Replacing residues in a nanobody against a putative quinol monooxygenase from Asaia

Target sequence: MRKRSDSGPSPKRRIFLSAKSCVSAIVTVADDHHSACCTLLRDIAVLARQDAGCLRFVVYEDRENRGRFAINEEWEDEVSLQHHLETDHVLKVFDEIGKLGGKIENMWCAIVE

Starting nanobody, numbered sequentially along the chain: QVQLQESGGGLVQAGGSLRLSCVASGRTISNDLNVWFRQAPGKERKFVAAIIDRFTFYAESVKGRFTISRDNAKNTVHLQMNSLKPEDTAVYYCHSWDLSEGKKYWGKGTQVTVSS

Folding the sequences together gives this model.
């Protein structure tokens, strides 16, 4: 969801906010924690898709490495991603993955057009 | 050996400002989730502010008054604290979470005291 300040944005304003903000992350947990992590990531995907400006939020599990997950996110702009990252459900996911001894590798991306 | 060293604490009157610094040695912290926590006497350690990549986060009680930033060239995280209140009195701790390795590091803390 865009802020009210975007009522008819100018070309220059669009250029400053032109790139969608994307995240590509790998989450890895030990095999005996795979089920807990899967539930956690499924739950965050449901909540994240309701966050304003979420265009895509998909979770995959590596077929050959149980407990290794890819998360690909696409957000309307940086402001939308910032607000998503501030939510309680994101903070809780980071906390819970940490408790599982999980590893998180984030790539903060722009779309290659 | 990874170490986080806080500095910049001290005594200041209400309404004043302080700038805290956390210098890391032994590893680069620019890719970490870097956090400031604080602990008032007899209270639980509480979240103050965090930075990851270009994104910053603040506890509601400090929004608009505190600013977290990172100077990657100096391997340092800062907390600019303005409009200080007696309620901000606490030991402030620097925390770095290496998300890719699942490792967490803590500084020893720096005292901030805000007098009325």
């Amino acid at each position: 969801m865009r802020k009210r300040s975007d009522s008819g944005p100018s070309p220059k304003r669009r250029i400053f906010l032109s790139a969608k903000s994307c995240v590509s992350a790998i989450v890895t947990v030990a095999d005996d924690h795979h089920s807990a992590c899967c539930t956690l990531l499924r739950d965050i995907a449901v909540l994240a898709r309701q966050d304003a400006g979420c265009l895509r939020f998909v979770v995959y599990e590596d077929r050959e490495n149980r407990g290794r997950f890819a998360i690909n996110e696409e957000w309307e702009d940086e402001v939308s991603l910032q607000h998503h990252l501030e939510t309680d459900h994101v903070l809780k996911v980071f906390d819970e993955i940490g408790k599982l001894g999980g590893k998180i590798e984030n790539m903060w991306c722009a779309i290659v057009e | 050996q990874v170490q986080l060293q806080e500095s910049g604490g001290g005594l200041v009157q209400a309404g004043g400002s302080l700038r805290l610094s956390c210098v890391a040695s032994g590893r680069t912290i620019s890719n970490d989730l870097n956090v400031w926590f604080r602990q008032a006497p007899g209270k639980e350690r509480k979240f103050v502010a965090a930075i990851i990549d270009r994104f910053t986060f603040y506890a509601e009680s400090v929004k608009g008054r505190f600013t977290i930033s990172r100077d990657n060239a100096k391997n340092t995280v800062h907390l600019q604290m303005n409009s200080l209140k007696p309620e901000d009195t606490a030991v402030y701790y620097c925390h770095s979470w290496d998300l890719s390795e699942g490792k967490k590091y803590w500084g020893k803390g720096t005292q901030v005291t805000v007098s009325s």

All structures and outcomes here come from computational prediction, with nothing measured in an assay.

The first step changes three residues in the binder's CDR2: Ile52 to Thr, Thr56 to Asp and Phe57 to Tyr. On the target, Ile52 packs against Trp108, Thr56 makes a backbone hydrogen bond with Gln82, and Phe57 rests on Leu85 and Glu86. If these replacements are introduced, binding is predicted to weaken sharply. No reliable pose emerges, and the loss cannot be assigned to any one of them. The starting sequence remains the working design.

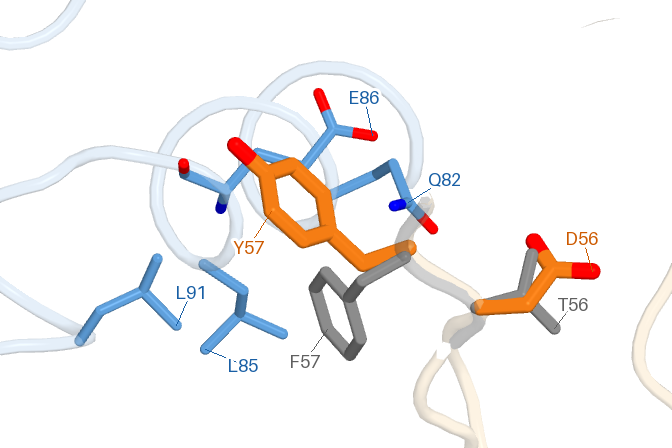
Phe57 to Tyr and Thr56 to Asp, overlaid on the earlier pose near target Gln82, Leu85 and Glu86, with old side chains gray, new ones orange and target residues blue. These views use one predicted model apiece and draw its polar contacts as dashes; the text follows the consensus of the predictions, so the two can differ.

Next is Arg54 to Gln. This binder arginine lies against target Glu78 and forms a salt bridge with it. As a result of the replacement, predicted affinity drops steeply, and the complex can no longer be modelled with confidence. Glutamine is polar but shorter and uncharged, so the likely cost is the charge pair.

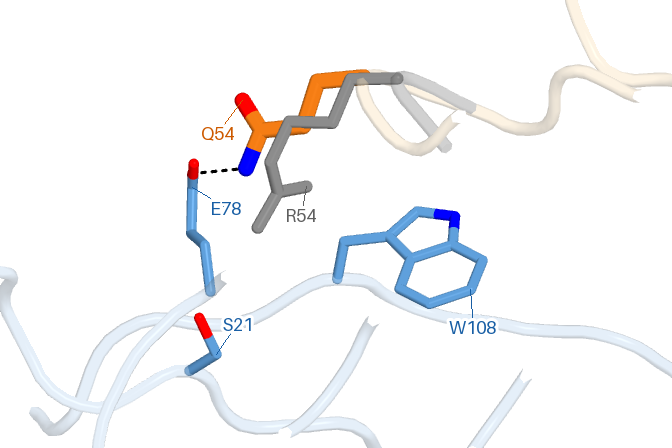
Arg54 to Gln beside target Ser21, Glu78 and Trp108.

The neighboring binder residue, which touches target Trp108, goes from Asp53 to Phe. With phenylalanine present, modelled binding appears diminished. The new ring still meets Trp108, so the contacts do not explain the decline. Offering an aromatic partner to an aromatic residue is not automatically a gain, and the aspartate stays.

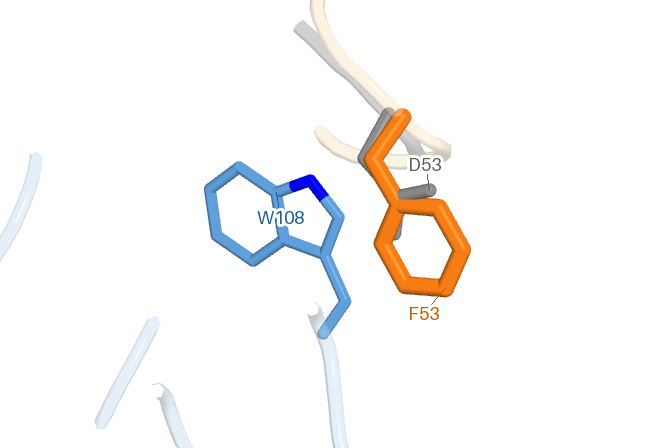
Asp53 to Phe next to target Trp108.

In CDR3, the replacement is Leu99 to Phe. The leucine packs against target Phe94 and Ile104, and its backbone hydrogen bonds to that of Ile104, a strand residue. This variant is predicted to bind more loosely than the working design. Phe99 keeps both interactions with Ile104 but loses Phe94, while binder Trp97 comes away from target Gly98. A new salt bridge from binder Glu101 to target Lys103 does not make up the difference. The ring probably fits this hydrophobic patch less well than leucine.

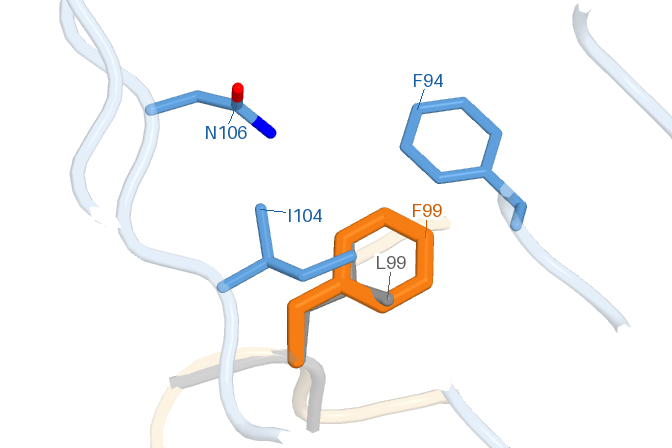
Leu99 to Phe among target Phe94, Ile104 and Asn106.

The binder is then changed by Gly102 to Ala, at a position that only grazes the target's own Gly102 and Lys103. What follows is an enhancement of predicted binding. The alanine also brushes target Gly101, and binder Glu101 gains a salt bridge to Lys103. With so little direct contact, a plausible explanation is that alanine, being less flexible than glycine, steadies the loop. Ala102 joins the working design.

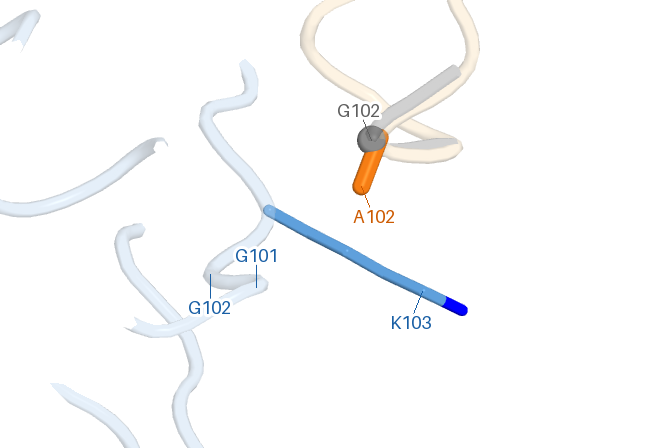
Binder Gly102 to Ala near target Gly101, Gly102 and Lys103.

The next step combines Arg54 to Leu, Leu99 to His and Ser100 to Ala. Arg54 pairs with target Glu78 and now also hydrogen bonds to target Ser21. Leu99 contacts target Phe94 and Ile104, and both it and Ser100 bond to the Ile104 backbone. If all three go in, binding is expected to become much weaker, and no dependable pose is found. Losing the arginine was costly before and could be enough, but the other replacements may contribute.

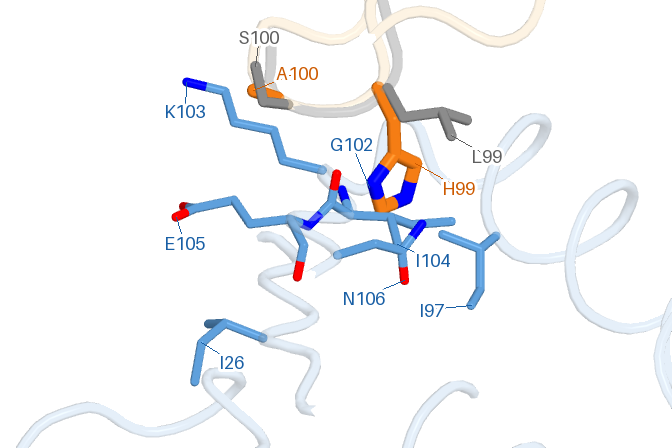
Leu99 to His and Ser100 to Ala, overlaid on the earlier pose near target Lys103, Ile104 and Asn106.

Three consecutive CDR3 residues change together: Ser100 to Asp, Glu101 to Gln and Ala102 to Glu. The serine bonds to the backbone of target Ile104, the glutamate pairs with target Lys103, and the alanine lightly touches the adjoining target loop. As a result, computed affinity falls a long way, leaving no trustworthy pose. Rearranged charges or added bulk could disturb the fit along the strand, though the effects cannot be separated.

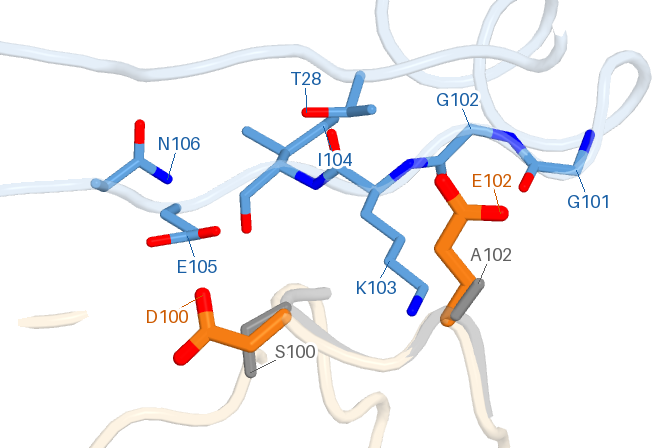
Ser100 to Asp and Ala102 to Glu, overlaid on the earlier pose along target Gly101 to Asn106.

Another combination is Ile52 to Glu, Phe57 to Trp and Ser100 to Asp. The original residues contact target Trp108, the Leu85 and Glu86 pair, and the Ile104 backbone, respectively. In the presence of these replacements, predicted binding is greatly diminished, and the binder's placement is uncertain. Putting a charge where a hydrophobic residue meets Trp108 is one suspect, alongside the larger ring and the extra aspartate.

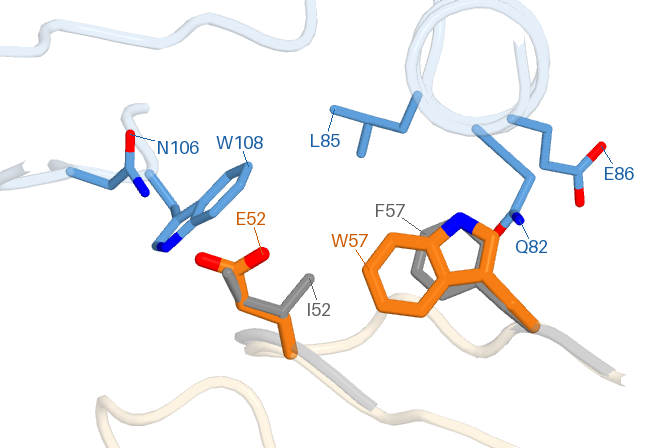
Phe57 to Trp and Ile52 to Glu, overlaid on the earlier pose near target Leu85, Glu86 and Trp108.

Phe57 to Tyr now comes alone, adding just a hydroxyl to the binder ring that lies on target Leu85 and Glu86. The variant is likely, by prediction, to be far looser than the working design. Tyr57 keeps Glu86 but trades Leu85 for target Leu91. The shift suggests that a longer, more polar ring sits poorly against this helix, which may also have mattered in the first step.

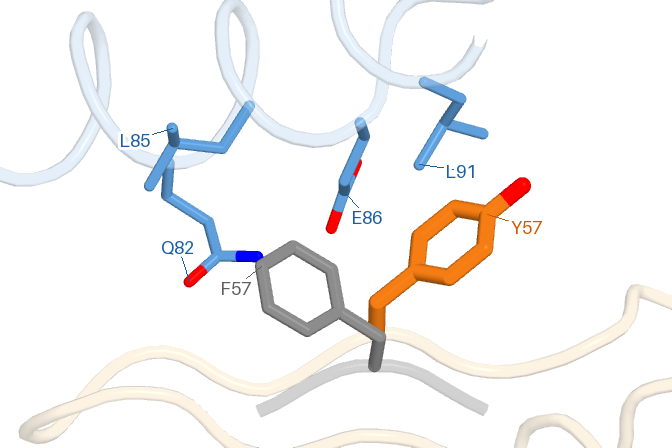
Phe57 to Tyr beside target Leu85, Glu86 and Leu91.

The binder is next changed by Glu101 to Pro, replacing the salt bridge partner of target Lys103. What follows is a severe impairment of predicted binding, without a credible pose. The starting design manages without that bridge, so its loss is probably not the whole explanation. Proline also restricts the backbone and removes an amide hydrogen, right beside the residues that bond to the target strand.

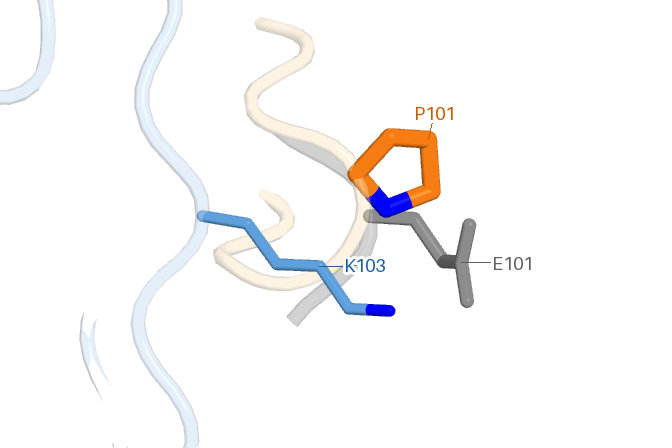
Glu101 to Pro next to target Lys103.

Leu99 to Glu puts an acid at the binder position that contacts target Phe94 and Ile104. If it is introduced, binding is predicted to weaken drastically. The complex has no well-defined pose, but the chemistry offers a likely reason: a carboxylate gives up favorable contact with water when pressed against hydrophobic side chains.

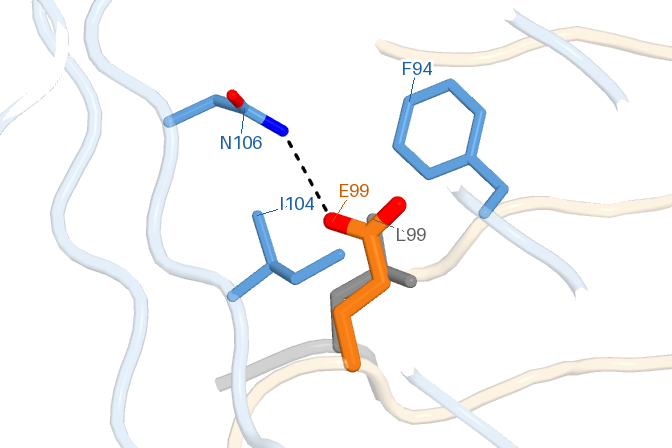
Leu99 to Glu near target Phe94, Ile104 and Asn106.

The following step makes Thr56 to Arg, Phe57 to Ser and Leu99 to Pro. On the target, these positions supply the backbone bond with Gln82, the packing on Leu85 and Glu86, and the contacts with Phe94 and Ile104. As a result of the three, modelled affinity decreases heavily, and no convincing pose remains. Proline cannot donate a backbone hydrogen bond and serine offers little packing surface, but neither is tested alone.

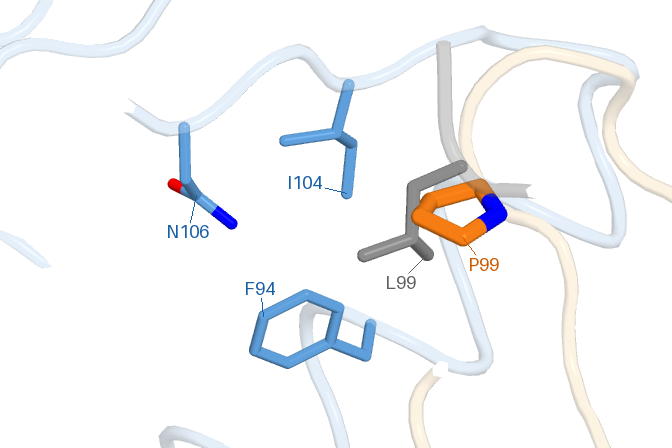
Leu99 to Pro near target Phe94, Ile104 and Asn106.

Leu99 to Ile keeps the size and hydrophobicity of the binder residue lying on target Phe94 and Ile104. With isoleucine present, computed binding appears strongly diminished. The packing and backbone bond with Ile104 survive, but the Phe94 contact goes, as it did with phenylalanine. Isoleucine branches closer to the backbone than leucine, so shape seems to matter here as well as hydrophobicity.

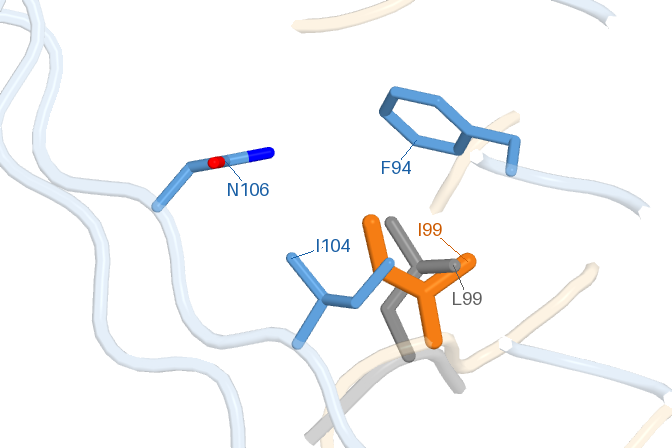
Leu99 to Ile among target Phe94, Ile104 and Asn106.

Back in CDR2, Phe57 to Ile replaces the ring on target Leu85 and Glu86 with an aliphatic side chain. This binder is predicted to be tighter than the working design. Ile57 packs on Glu86, and binder framework residue Lys63 gains a salt bridge to that same glutamate. The smaller side chain may let the framework settle closer to the helix. The bridge from binder Glu101 to target Lys103 disappears, another sign that it is dispensable. Ile57 is carried forward.

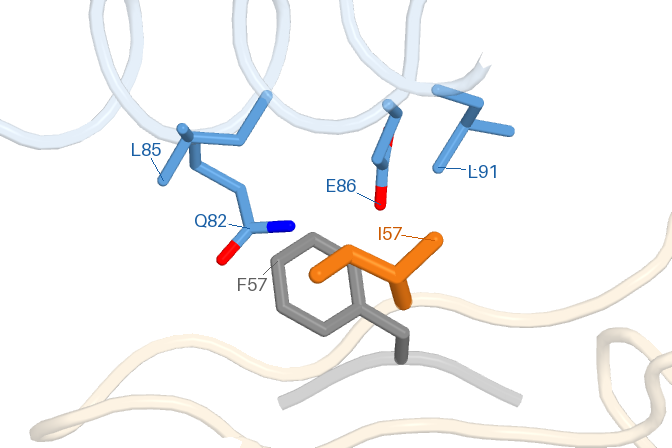
Phe57 to Ile beside target Leu85, Glu86 and Leu91.

The binder is now changed by Leu33 to Met, Ile52 to Leu and Thr56 to Arg. The old residues contact target Phe94, Trp108 and Gln82, respectively. What follows is a gain in predicted binding. Met33 stays on Phe94, Leu52 reaches both Trp108 and Phe94, and Arg56 retains the backbone bond with Gln82. Elsewhere, binder Phe47 meets target Leu91, binder Trp97 adds target Ile104, and binder Lys104 meets target Gly98. Fuller packing around Phe94 is a reasonable explanation, though no single replacement can take the credit. All three enter the working design.

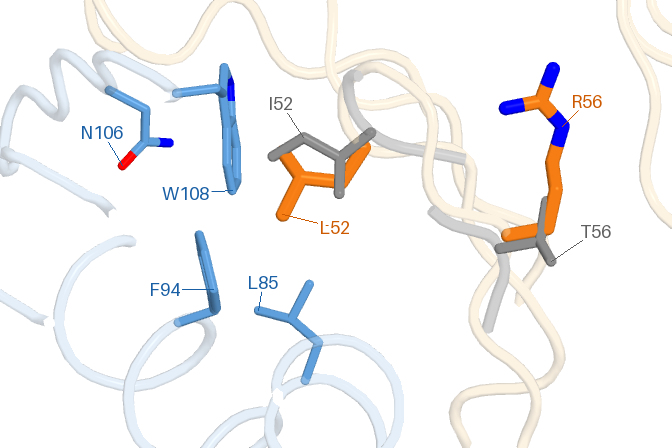
Ile52 to Leu and Thr56 to Arg near target Leu85, Phe94 and Trp108.

Then comes Ile57 to Leu, at a binder position that now touches both target Leu85 and Glu86. If leucine is introduced, binding is expected to stay about the same. It makes the same contacts, suggesting that this site, unlike position 99, accepts either branching pattern. The working design keeps isoleucine.

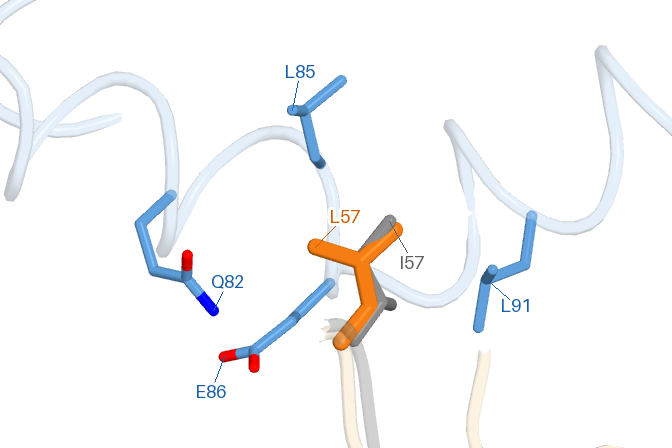
Ile57 to Leu beside target Leu85, Glu86 and Leu91.

A further CDR3 step makes Leu99 to Trp, Ser100 to Phe and Glu101 to Asp. Leu99 contacts target Phe94 and Ile104, Ser100 bonds to the Ile104 backbone, and Glu101 now only skims target Lys103. As a result of these replacements, predicted affinity decreases. Trp99 keeps leucine's contacts and adds target Asn106, and Asp101 remains marginal. Phe100 packs on target Glu105 but loses the backbone hydrogen bond. That loss may outweigh the added packing, although the three effects are entangled.

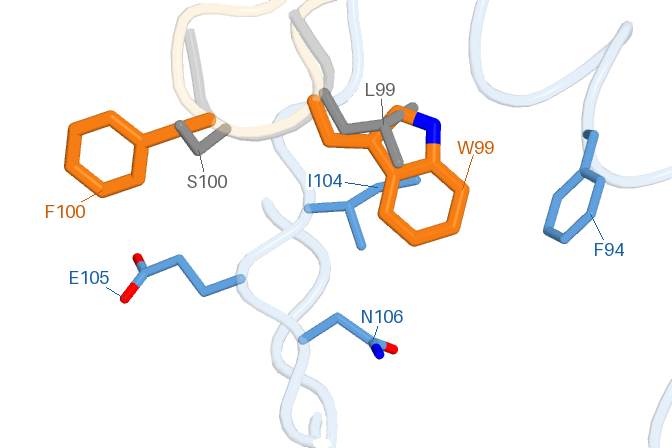
Leu99 to Trp and Ser100 to Phe near target Phe94, Ile104, Glu105 and Asn106.

The best design overall carries Leu33 to Met, Ile52 to Leu, Thr56 to Arg, Phe57 to Ile and Gly102 to Ala. It has a confidently modelled interface and is predicted to bind far better than the starting nanobody.

Final sequence: QVQLQESGGGLVQAGGSLRLSCVASGRTISNDMNVWFRQAPGKERKFVAAILDRFRIYAESVKGRFTISRDNAKNTVHLQMNSLKPEDTAVYYCHSWDLSEAKKYWGKGTQVTVSS

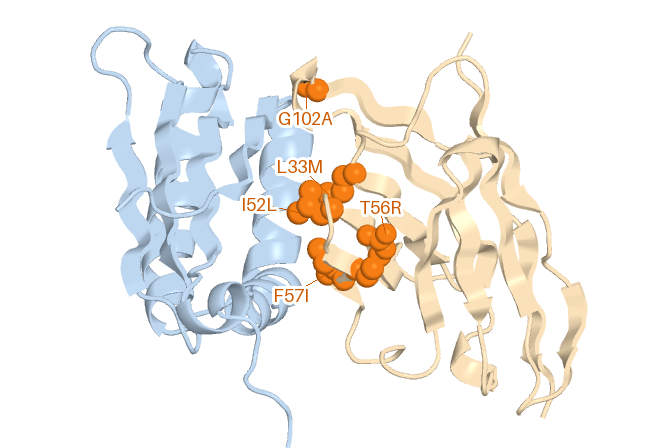
The final complex, with the target pale blue, the binder pale orange and side chains that differ from the start as orange spheres.

For this target, the predictions favor hydrophobic coverage of Phe94, Ile104 and Trp108, supplied by binder Met33, Leu52, Trp97 and Leu99. Along the target helix from Glu78 to Glu86, binder Phe55 packs broadly, while positive side chains meet the acids at either end: Arg54 for Glu78 and Lys63 for Glu86. Binder position 57 does best with isoleucine or leucine. In CDR3, the favored arrangement keeps Leu99 and Ser100 hydrogen bonded to the target Ile104 backbone, with alanine at binder position 102.

On the binder, the predictions argue against losing the charge at 54, placing phenylalanine at 53 or tyrosine at 57, and putting proline at 101. Leu99 deserves particular care, since every single replacement tried there lowers predicted binding, even isoleucine.